Side-chain changes in a minibinder against a bacterial deaminase-reductase domain protein

A site that mixes aromatic and aliphatic side chains with charged residues and exposed backbone poses a chemical problem: a binder must cover the nonpolar surface while finding partners for the polar groups it takes out of water. Here the site belongs to a bifunctional deaminase-reductase C-terminal domain-containing protein from Bacilli, and the sequence shown may be one domain of it. The binder is a helical miniprotein of 64 residues.

Target sequence: MTVKLFIASTLDGYIATKEESLQWLFDVEGEGDNGYGAFYSDIGTIIMGKKTYDWLEKEQAGQWPYSDKTSYILTHQKISSTDNIVFIDKEKLTELSVNFADTDKNIWVVGGGEVIKLFIENHWVDELQVTIAPVLLGDGISLFPSGNYKEKLQLIDTKIYGQFVELHYLVKK

Starting design: SDSEDVEILVSLFPLVQAVYHKYFGSGDPTDEDFDAAIEANSGDPFMVRLLRLMRRFFRRRRRQ

In silico complex, binder last:
């Protein structure tokens, strides 16, 4: 079982313009669900930050979009957990990280960007599935901003979804 | 905020792009376009949530 990132960027490594536009994503011809269903079916555990959780919960009158998975929400707040939504702090996350390999299914780190950066800096990410749009944006919000991380990758698969290319990397440990 | 919406939409990109293509093609979708797609997916709470997020994102763009 592995810890996975699943995300898109422009060819030159951006997720949005500085004006926070996603037109680069919407203008690209994809194919079907661009691999989402196959990816999601192999996920048993989801990890996200509190801001991402609040957004998802606020939009829904009590219906959680990942109800068939276990979700861990990274927060310093003391919040009561349910059977499938578990609130943890960084210390508990570090304790859980010892056993990430023992889960039945894969772990998806959804975001936001600070949670992804935390996982990369701690060397907890095992696989990257990054889908590249055929766009040079020139400037914007980086997928991988400057930080204290360096990883070597091994390419294990590629898939084409219309004009998108998905790159599936293992992180070399 | 707009940056949080962007991060969420990008994290769900394959589904977001597939939904955009299926219901809206290459134009700028109107609120009526989103409302029709939401009604068509009324039996799928997750799809309704996703379409409402996308509608909010496009509303904000139209105000710029």
């Amino acid at each position: 079982m592995t810890v996975k990132l699943f995300i898109a960027s422009t060819l030159d490594g951006y997720i949005a313009t500085k004006e926070e536009s996603l037109q680069w994503l919407f203008d690209v011809e994809g194919e079907g669900d661009n691999g989402y269903g196959a990816f999601y079916s192999d996920i048993g555990t989801i990890i996200m930050g509190k801001k991402t959780y609040d957004w998802l919960e606020k939009e829904q009158a009590g219906q959680w979009p990942y109800s068939d998975k276990t979700s861990y929400i990274l927060t310093h707040q003391k919040i009561s957990s349910t059977d499938n939504i578990v609130f943890i702090d960084k210390e508990k996350l570090t304790e859980l990280s010892v056993n990430f390999a023992d889960t039945d299914k894969n772990i998806w780190v959804v975001g936001g960007g600070e949670v992804i950066k935390l996982f990369i800096e701690n060397h907890w990410v095992d696989e990257l599935q990054v889908t590249i749009a055929p766009v040079l944006l020139g400037d914007g919000i980086s997928l991988f901003p400057s930080g204290n991380y360096k990883e070597k990758l091994q390419l294990i698969d590629t898939k084409i979804y219309g004009q998108f290319v998905e790159l599936h990397y293992l992180v070399k440990k | 905020s707009d940056s949080e919406d962007v991060e969420i939409l990008v994290s769900l990109f394959p589904l977001v792009q597939a939904v955009y293509h299926k219901y809206f093609g290459s134009g700028d979708p109107t609120d009526e376009d989103f409302d029709a797609a939401i009604e068509a997916n009324s039996g799928d709470p997750f799809m309704v949530r996703l379409l409402r997020l996308m509608r909010r994102f496009f509303r904000r763009r139209r105000r710029q």

All structures and outcomes here come from computed predictions of the interface, and none from measured binding. The starting design meets the target mainly through its first and third helices. Each trial applies one or more mutations, chosen by a script, to the best design so far and is judged against it.

Trial 1 changes E to T at position 7 and P to R at position 14, and the variant is less likely to bind, by the model. Both positions lie in the first helix. Binder E7 originally rests against target G112 and hydrogen-bonds to the G113 backbone, while binder P14 nestles against target F6, N34 and Y36. The variant cannot be placed reliably, so its contacts are unknown and neither mutation can be singled out. The starting design stays.

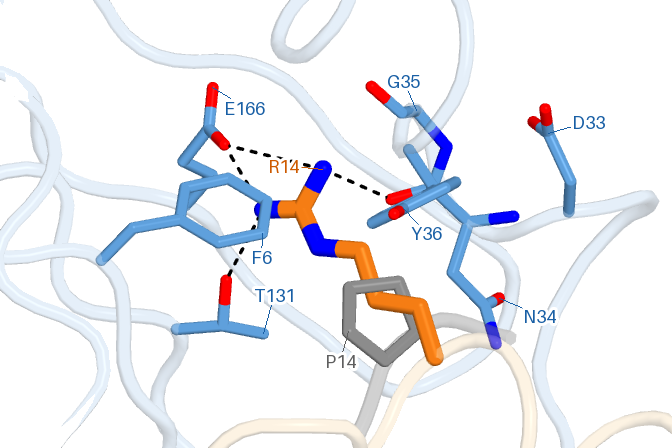
P to R at binder position 14, with the old side chain in gray, the new one in orange, and target residues including F6, N34 and Y36 in blue. Dashes in these pictures mark polar contacts in a single prediction; the text follows the consensus of the predictions, so the two can differ.

In trial 2, Q to N at position 17 is predicted to stabilize the complex. Binder Q17, in the first helix, hydrogen-bonds to target N34 and the V28 backbone and lies against target F164. Asparagine keeps these interactions and adds a hydrogen bond to the backbone of target L25. The shorter amide plausibly fits this stretch of backbone better, even though binder L12 and R49 give up some contacts. N17 is carried forward.

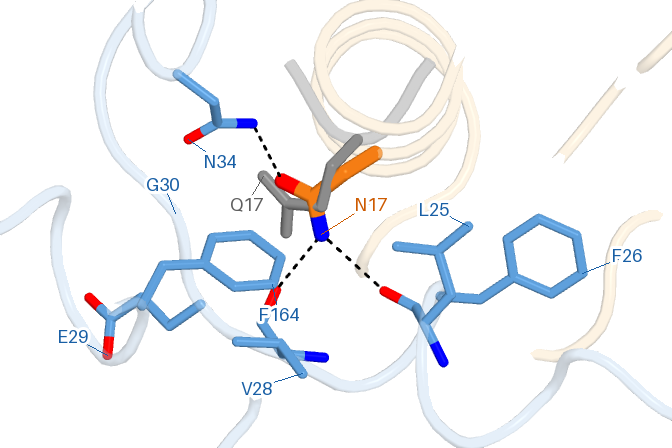
Q to N at binder position 17, near target L25, V28, N34 and F164.

Trial 3 tests N to L at position 17, which is predicted to destabilize the complex. Leucine touches target L25, N34 and F164, but its side chain cannot make the amide's hydrogen bonds. The binder also shifts, and its P14 loses contact with target N34. Because the two side chains are similar in size, the result suggests that hydrogen bonding matters more here than filling space. N17 is retained.

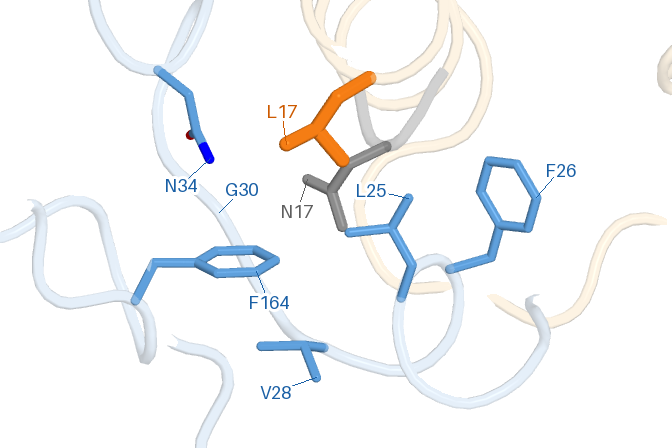
N to L at binder position 17, shown with target L25, V28, N34 and F164.

With P to S at position 14, the design in trial 4 is less likely to bind, by the model. Serine replaces the ring that sits by target F6 and Y36 with a small polar group, and no dependable arrangement of the complex emerges. The cause may be the loss of proline's compact nonpolar surface or of its constraint on the backbone. The mutation is dropped.

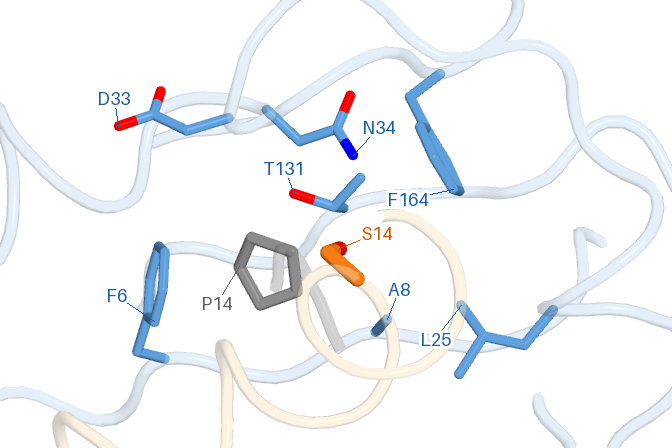
P to S at binder position 14, with the variant laid onto the earlier design's pose beside target F6, N34, T131 and F164.

Trial 5 combines V to Y at position 10 with A to R at position 18, and the pair is predicted to destabilize the complex. In the first helix, Y10 keeps valine's contacts with target I15 and L22 and adds a hydrogen bond to the target A8 backbone. Binder R18 reaches target D33, which alanine only grazes. However, binder E4, P14 and L15 lose their packing against target K51, N34 and Y36, respectively. Added bulk at either position may disturb the seating of the helix, and neither mutation is kept.

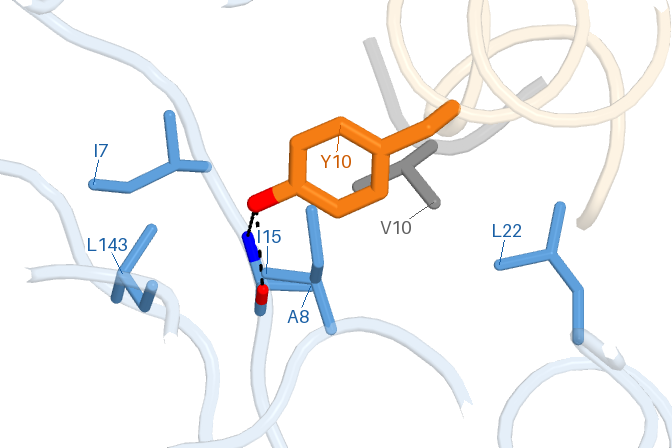
V to Y at binder position 10, among target I7, A8, I15 and L22.

Trial 6 introduces A to S at position 18, D to S at position 28 and R to Q at position 61, leaving the design about as likely to bind, by the model. Binder S18 and Q61 hydrogen-bond to the backbone of target G32 and E20, respectively, where the old residues make only glancing contact. Q61, in the third helix, also meets target S21. Loop position 28 has no lasting contact in either form. The new hydrogen bonds may merely repay the cost of displacing water, and the best design so far is unchanged.

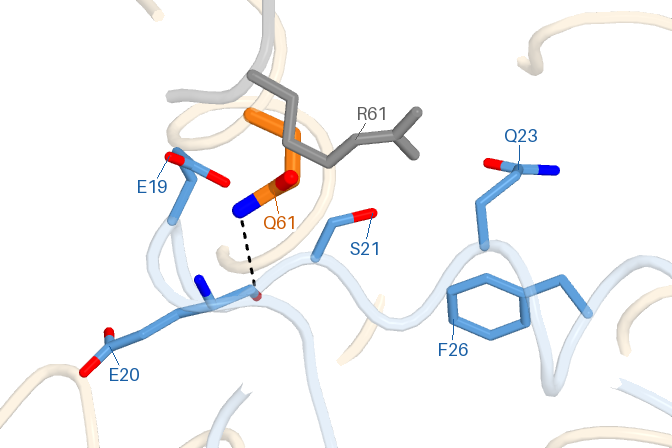
R to Q at binder position 61, alongside target E19, E20, S21 and Q23.

In trial 7, F to Q at position 46 makes the design more likely to bind, by the model. Binder F46, in the third helix, leans on target P65, whereas glutamine hydrogen-bonds to that residue's backbone. Binder L12, R49 and L53 also gain contacts with target Y36, Q60 and E59, respectively. The benefit could come from the new bond or from this wider settling of the interface. Q46 is carried forward.

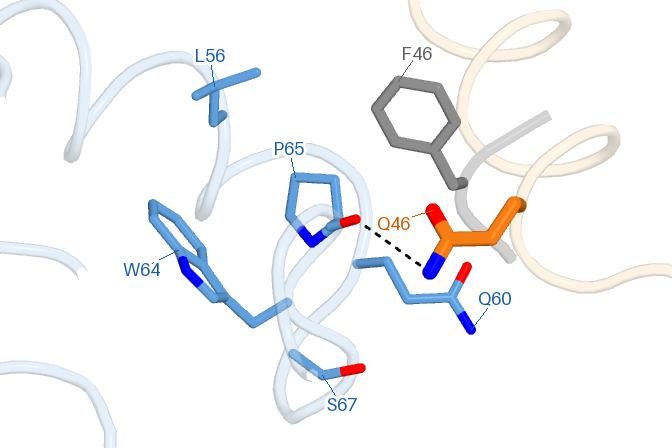
F to Q at binder position 46, near target Q60, W64 and P65.

Trial 8 changes V to S at position 10, L to K at position 12 and V to E at position 16, which together are predicted to destabilize the complex greatly. Beforehand, binder V10 contacts target A8, I15 and L22, binder L12 contacts target Y36, and binder V16 contacts target F26. The model finds no trustworthy placement for the variant. Putting polar and charged groups against these largely nonpolar surfaces probably costs too much in lost hydration, although each mutation's share is unknown. All are discarded.

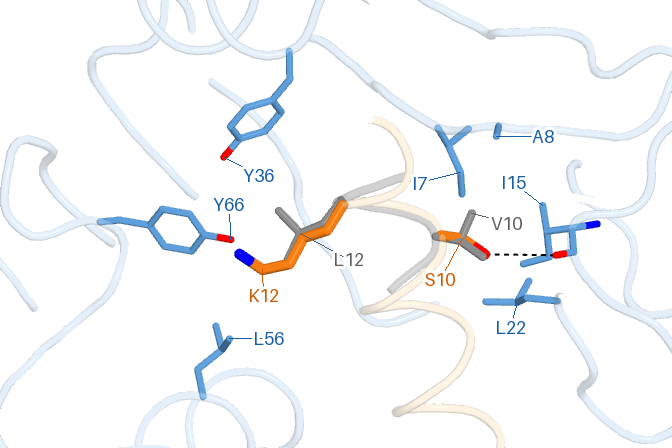
V to S at binder position 10 and L to K at position 12, with target A8, I15, L22 and Y36.

In trial 9, S to Y at position 3 leaves the predicted stability of the complex about the same. Serine, at the start of the first helix, only brushes target E20, while tyrosine lies against target E20 and I141. This extra contact near the binder's end appears to add little, and S3 stays.

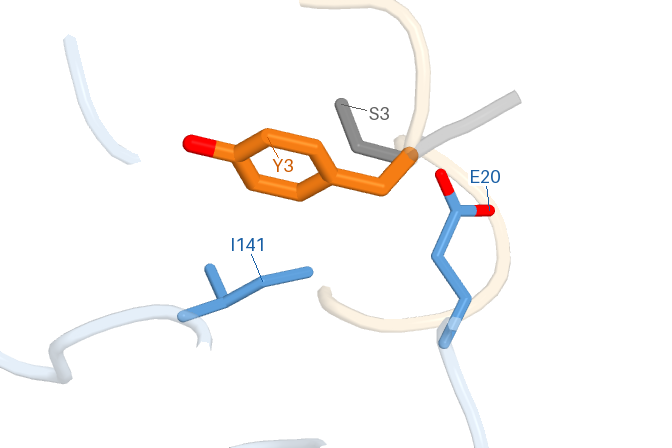
S to Y at binder position 3, beside target E20 and I141.

Trial 10 pairs F to Y at position 57 with R to A at position 63, and the resulting design is more likely to bind, by the model. Both lie in the third helix. Y57 preserves the ring's contacts with target L22 and F26 and adds a hydrogen bond to the L22 backbone. Binder position 63 makes no persistent contact before or after. The tyrosine hydroxyl is a plausible explanation, but the trial does not isolate it. Both mutations are kept.

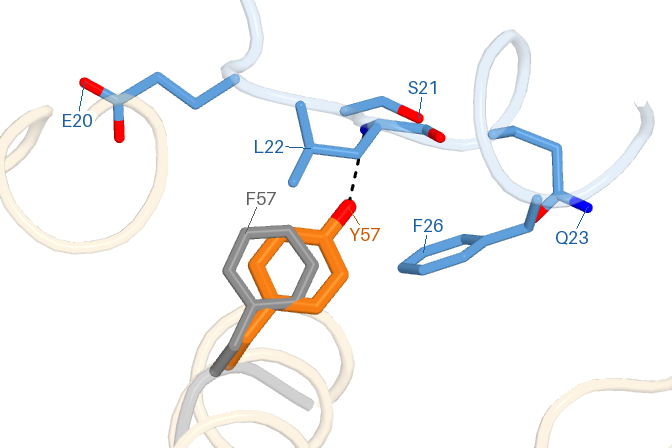
F to Y at binder position 57, near target S21, L22 and F26.

In trial 11, F to Y at position 13 and V to I at position 16 are together predicted to destabilize the complex. Binder Y13 retains phenylalanine's contacts with target F6, I7, A8, L25 and T131, reaches target F164, and hydrogen-bonds to T131. Binder I16 touches target L25 as well as F26. Elsewhere, binder E4 and Q46 lose packing against target W55 and P65, while other contacts form. Crowding along the first helix is possible, but the contacts do not clearly explain the result. Neither mutation is adopted.

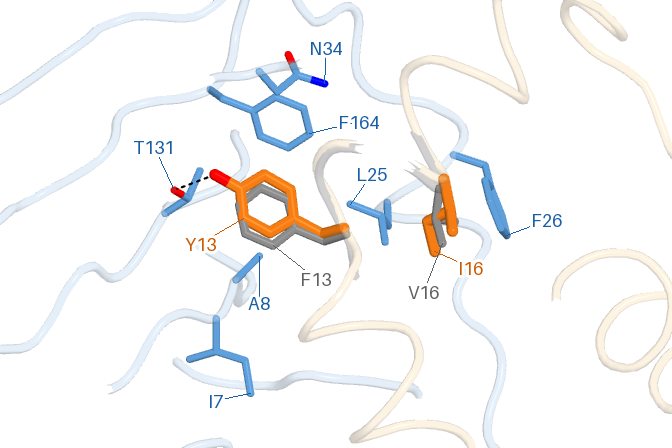
F to Y at binder position 13 and V to I at position 16, with target L25, F26, T131 and F164.

Trial 12 changes P to L at position 14, and the variant is far less likely to bind, by the model. Leucine keeps the contacts with target F6 and N34, including the hydrogen bond from its own backbone, and exchanges target Y36 for T131 and F164. Binder E4 and I8 lose their packing against target W55 and L56. Since both a small polar and a larger nonpolar replacement fare worse, proline's particular shape or backbone geometry seems to matter. P14 remains.

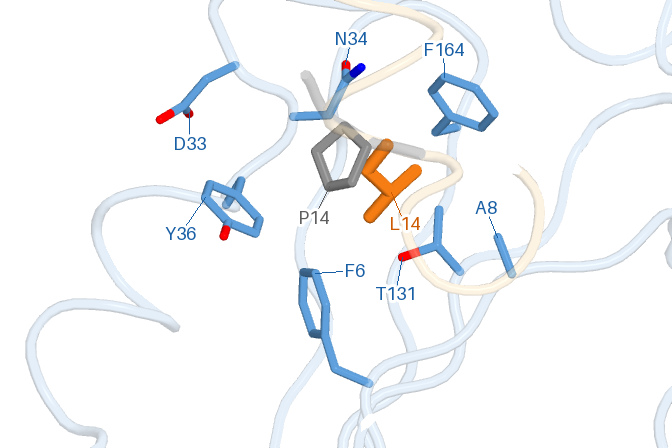
P to L at binder position 14, among target F6, N34, Y36, T131 and F164.

Trial 13 brings S to R at position 3, D to L at position 5 and Q to R at position 64, a set predicted to stabilize the complex. Binder R3 keeps a backbone hydrogen bond to target E20 and reaches target I141. Binder L5 still lies against target W55 but no longer places a negative charge near E20. At the binder's C terminus, R64 turns a marginal contact into a salt bridge with target E20 and a hydrogen bond to the E19 backbone. Better charge matching with this acidic loop is a reasonable inference for the group, which is carried forward whole.

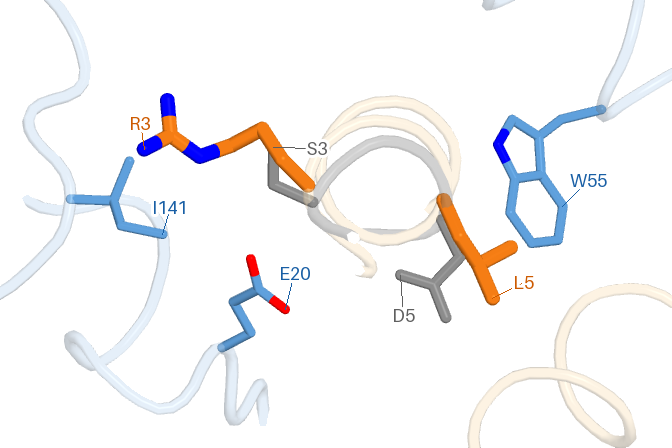
S to R at binder position 3 and D to L at position 5, with target E20, W55 and I141.

In trial 14, V to R at position 6 makes binding less likely, by the model. Valine, in the first helix, sits against target E20 and L22. Arginine extends to target I15, A16 and I141 as well and forms a salt bridge with E20, but binder S1, D2 and R3 all lose their hydrogen bonds to that glutamate. The long side chain may displace the binder's N terminus from a partner it already engages. V6 is retained.

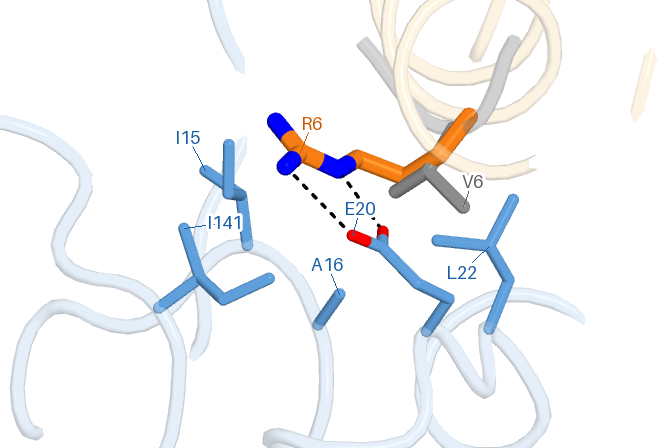
V to R at binder position 6, near target I15, A16, E20, L22 and I141.

Trial 15 tests Q to W at position 46 with F to I at position 58, and predicted stability is essentially unchanged. Tryptophan trades the hydrogen bond to the target P65 backbone for packing against that residue, while isoleucine largely gives up phenylalanine's contact with target F26. Binder R49 gains hydrogen bonds to the backbone of target L56 and G62. Gains and losses may cancel, so position 46 need not be strictly polar. Q46 and F58 stay.

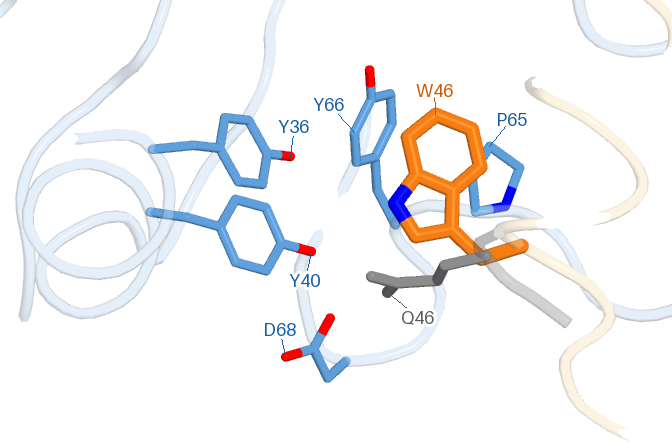
Q to W at binder position 46, beside target Y36, Y40, P65 and Y66.

Trial 16 changes F to G at position 13 and R to D at position 56, giving a design that is more likely to bind, by the model. Glycine surrenders the ring's packing and only skims target A8 and L25. Nearby, binder V10 gains contact with target I7 and a backbone-to-backbone hydrogen bond with target A8, and binder S11 bonds to the target V110 backbone. In the third helix, D56 stays against target W55 and forms a salt bridge with target K58 in place of arginine's with E59, now a nearby like charge. Removing the ring may let the first helix sit closer, but the two effects are not separated. Both mutations are kept.

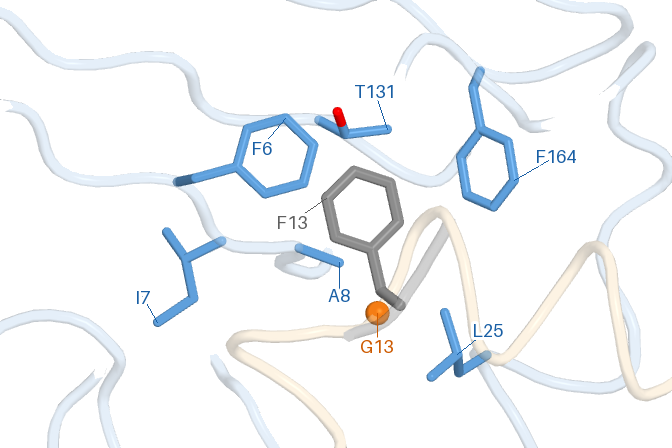
F to G at binder position 13, among target F6, I7, A8, L25 and T131.

The design from trial 16 is the best overall. By the model, it is far more likely to bind than the starting design, and its interface is predicted with confidence. Its new residues are R3, L5, G13, N17, Q46, D56, Y57, A63 and R64.

Final design: SDRELVEILVSLGPLVNAVYHKYFGSGDPTDEDFDAAIEANSGDPQMVRLLRLMRDYFRRRRAR

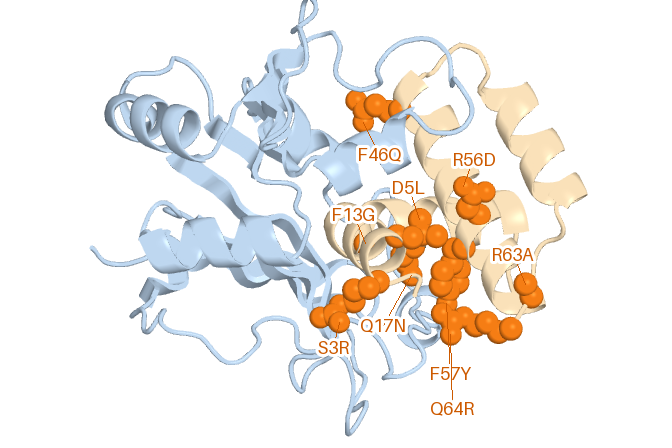
The whole final complex, with the target in pale blue, the binder in pale orange and the side chains that differ from the start as orange spheres.

Against this target, the predictions favor a first helix with compact nonpolar side chains: V6 and V10 facing target L22 and I15, L12 by target W108, and V16 on target F26. The clearest preferences are for proline at position 14 and a short amide at position 17 that reaches the backbone of target L25 and V28. In the third helix, glutamine is favored over phenylalanine at position 46. Other favored features are supported only in combination: tyrosine at 57 against target L22 and F26, glycine at 13 together with aspartate at 56, and arginines at 3 and 64 with leucine at 5 around target E20. The predictions argue against replacing P14, putting leucine at 17 or arginine at 6, and making positions 10, 12 and 16 polar together. Variants with tyrosine at 10 or 13 also fare worse, so a side chain's new contacts are best weighed against what the rest of the binder loses.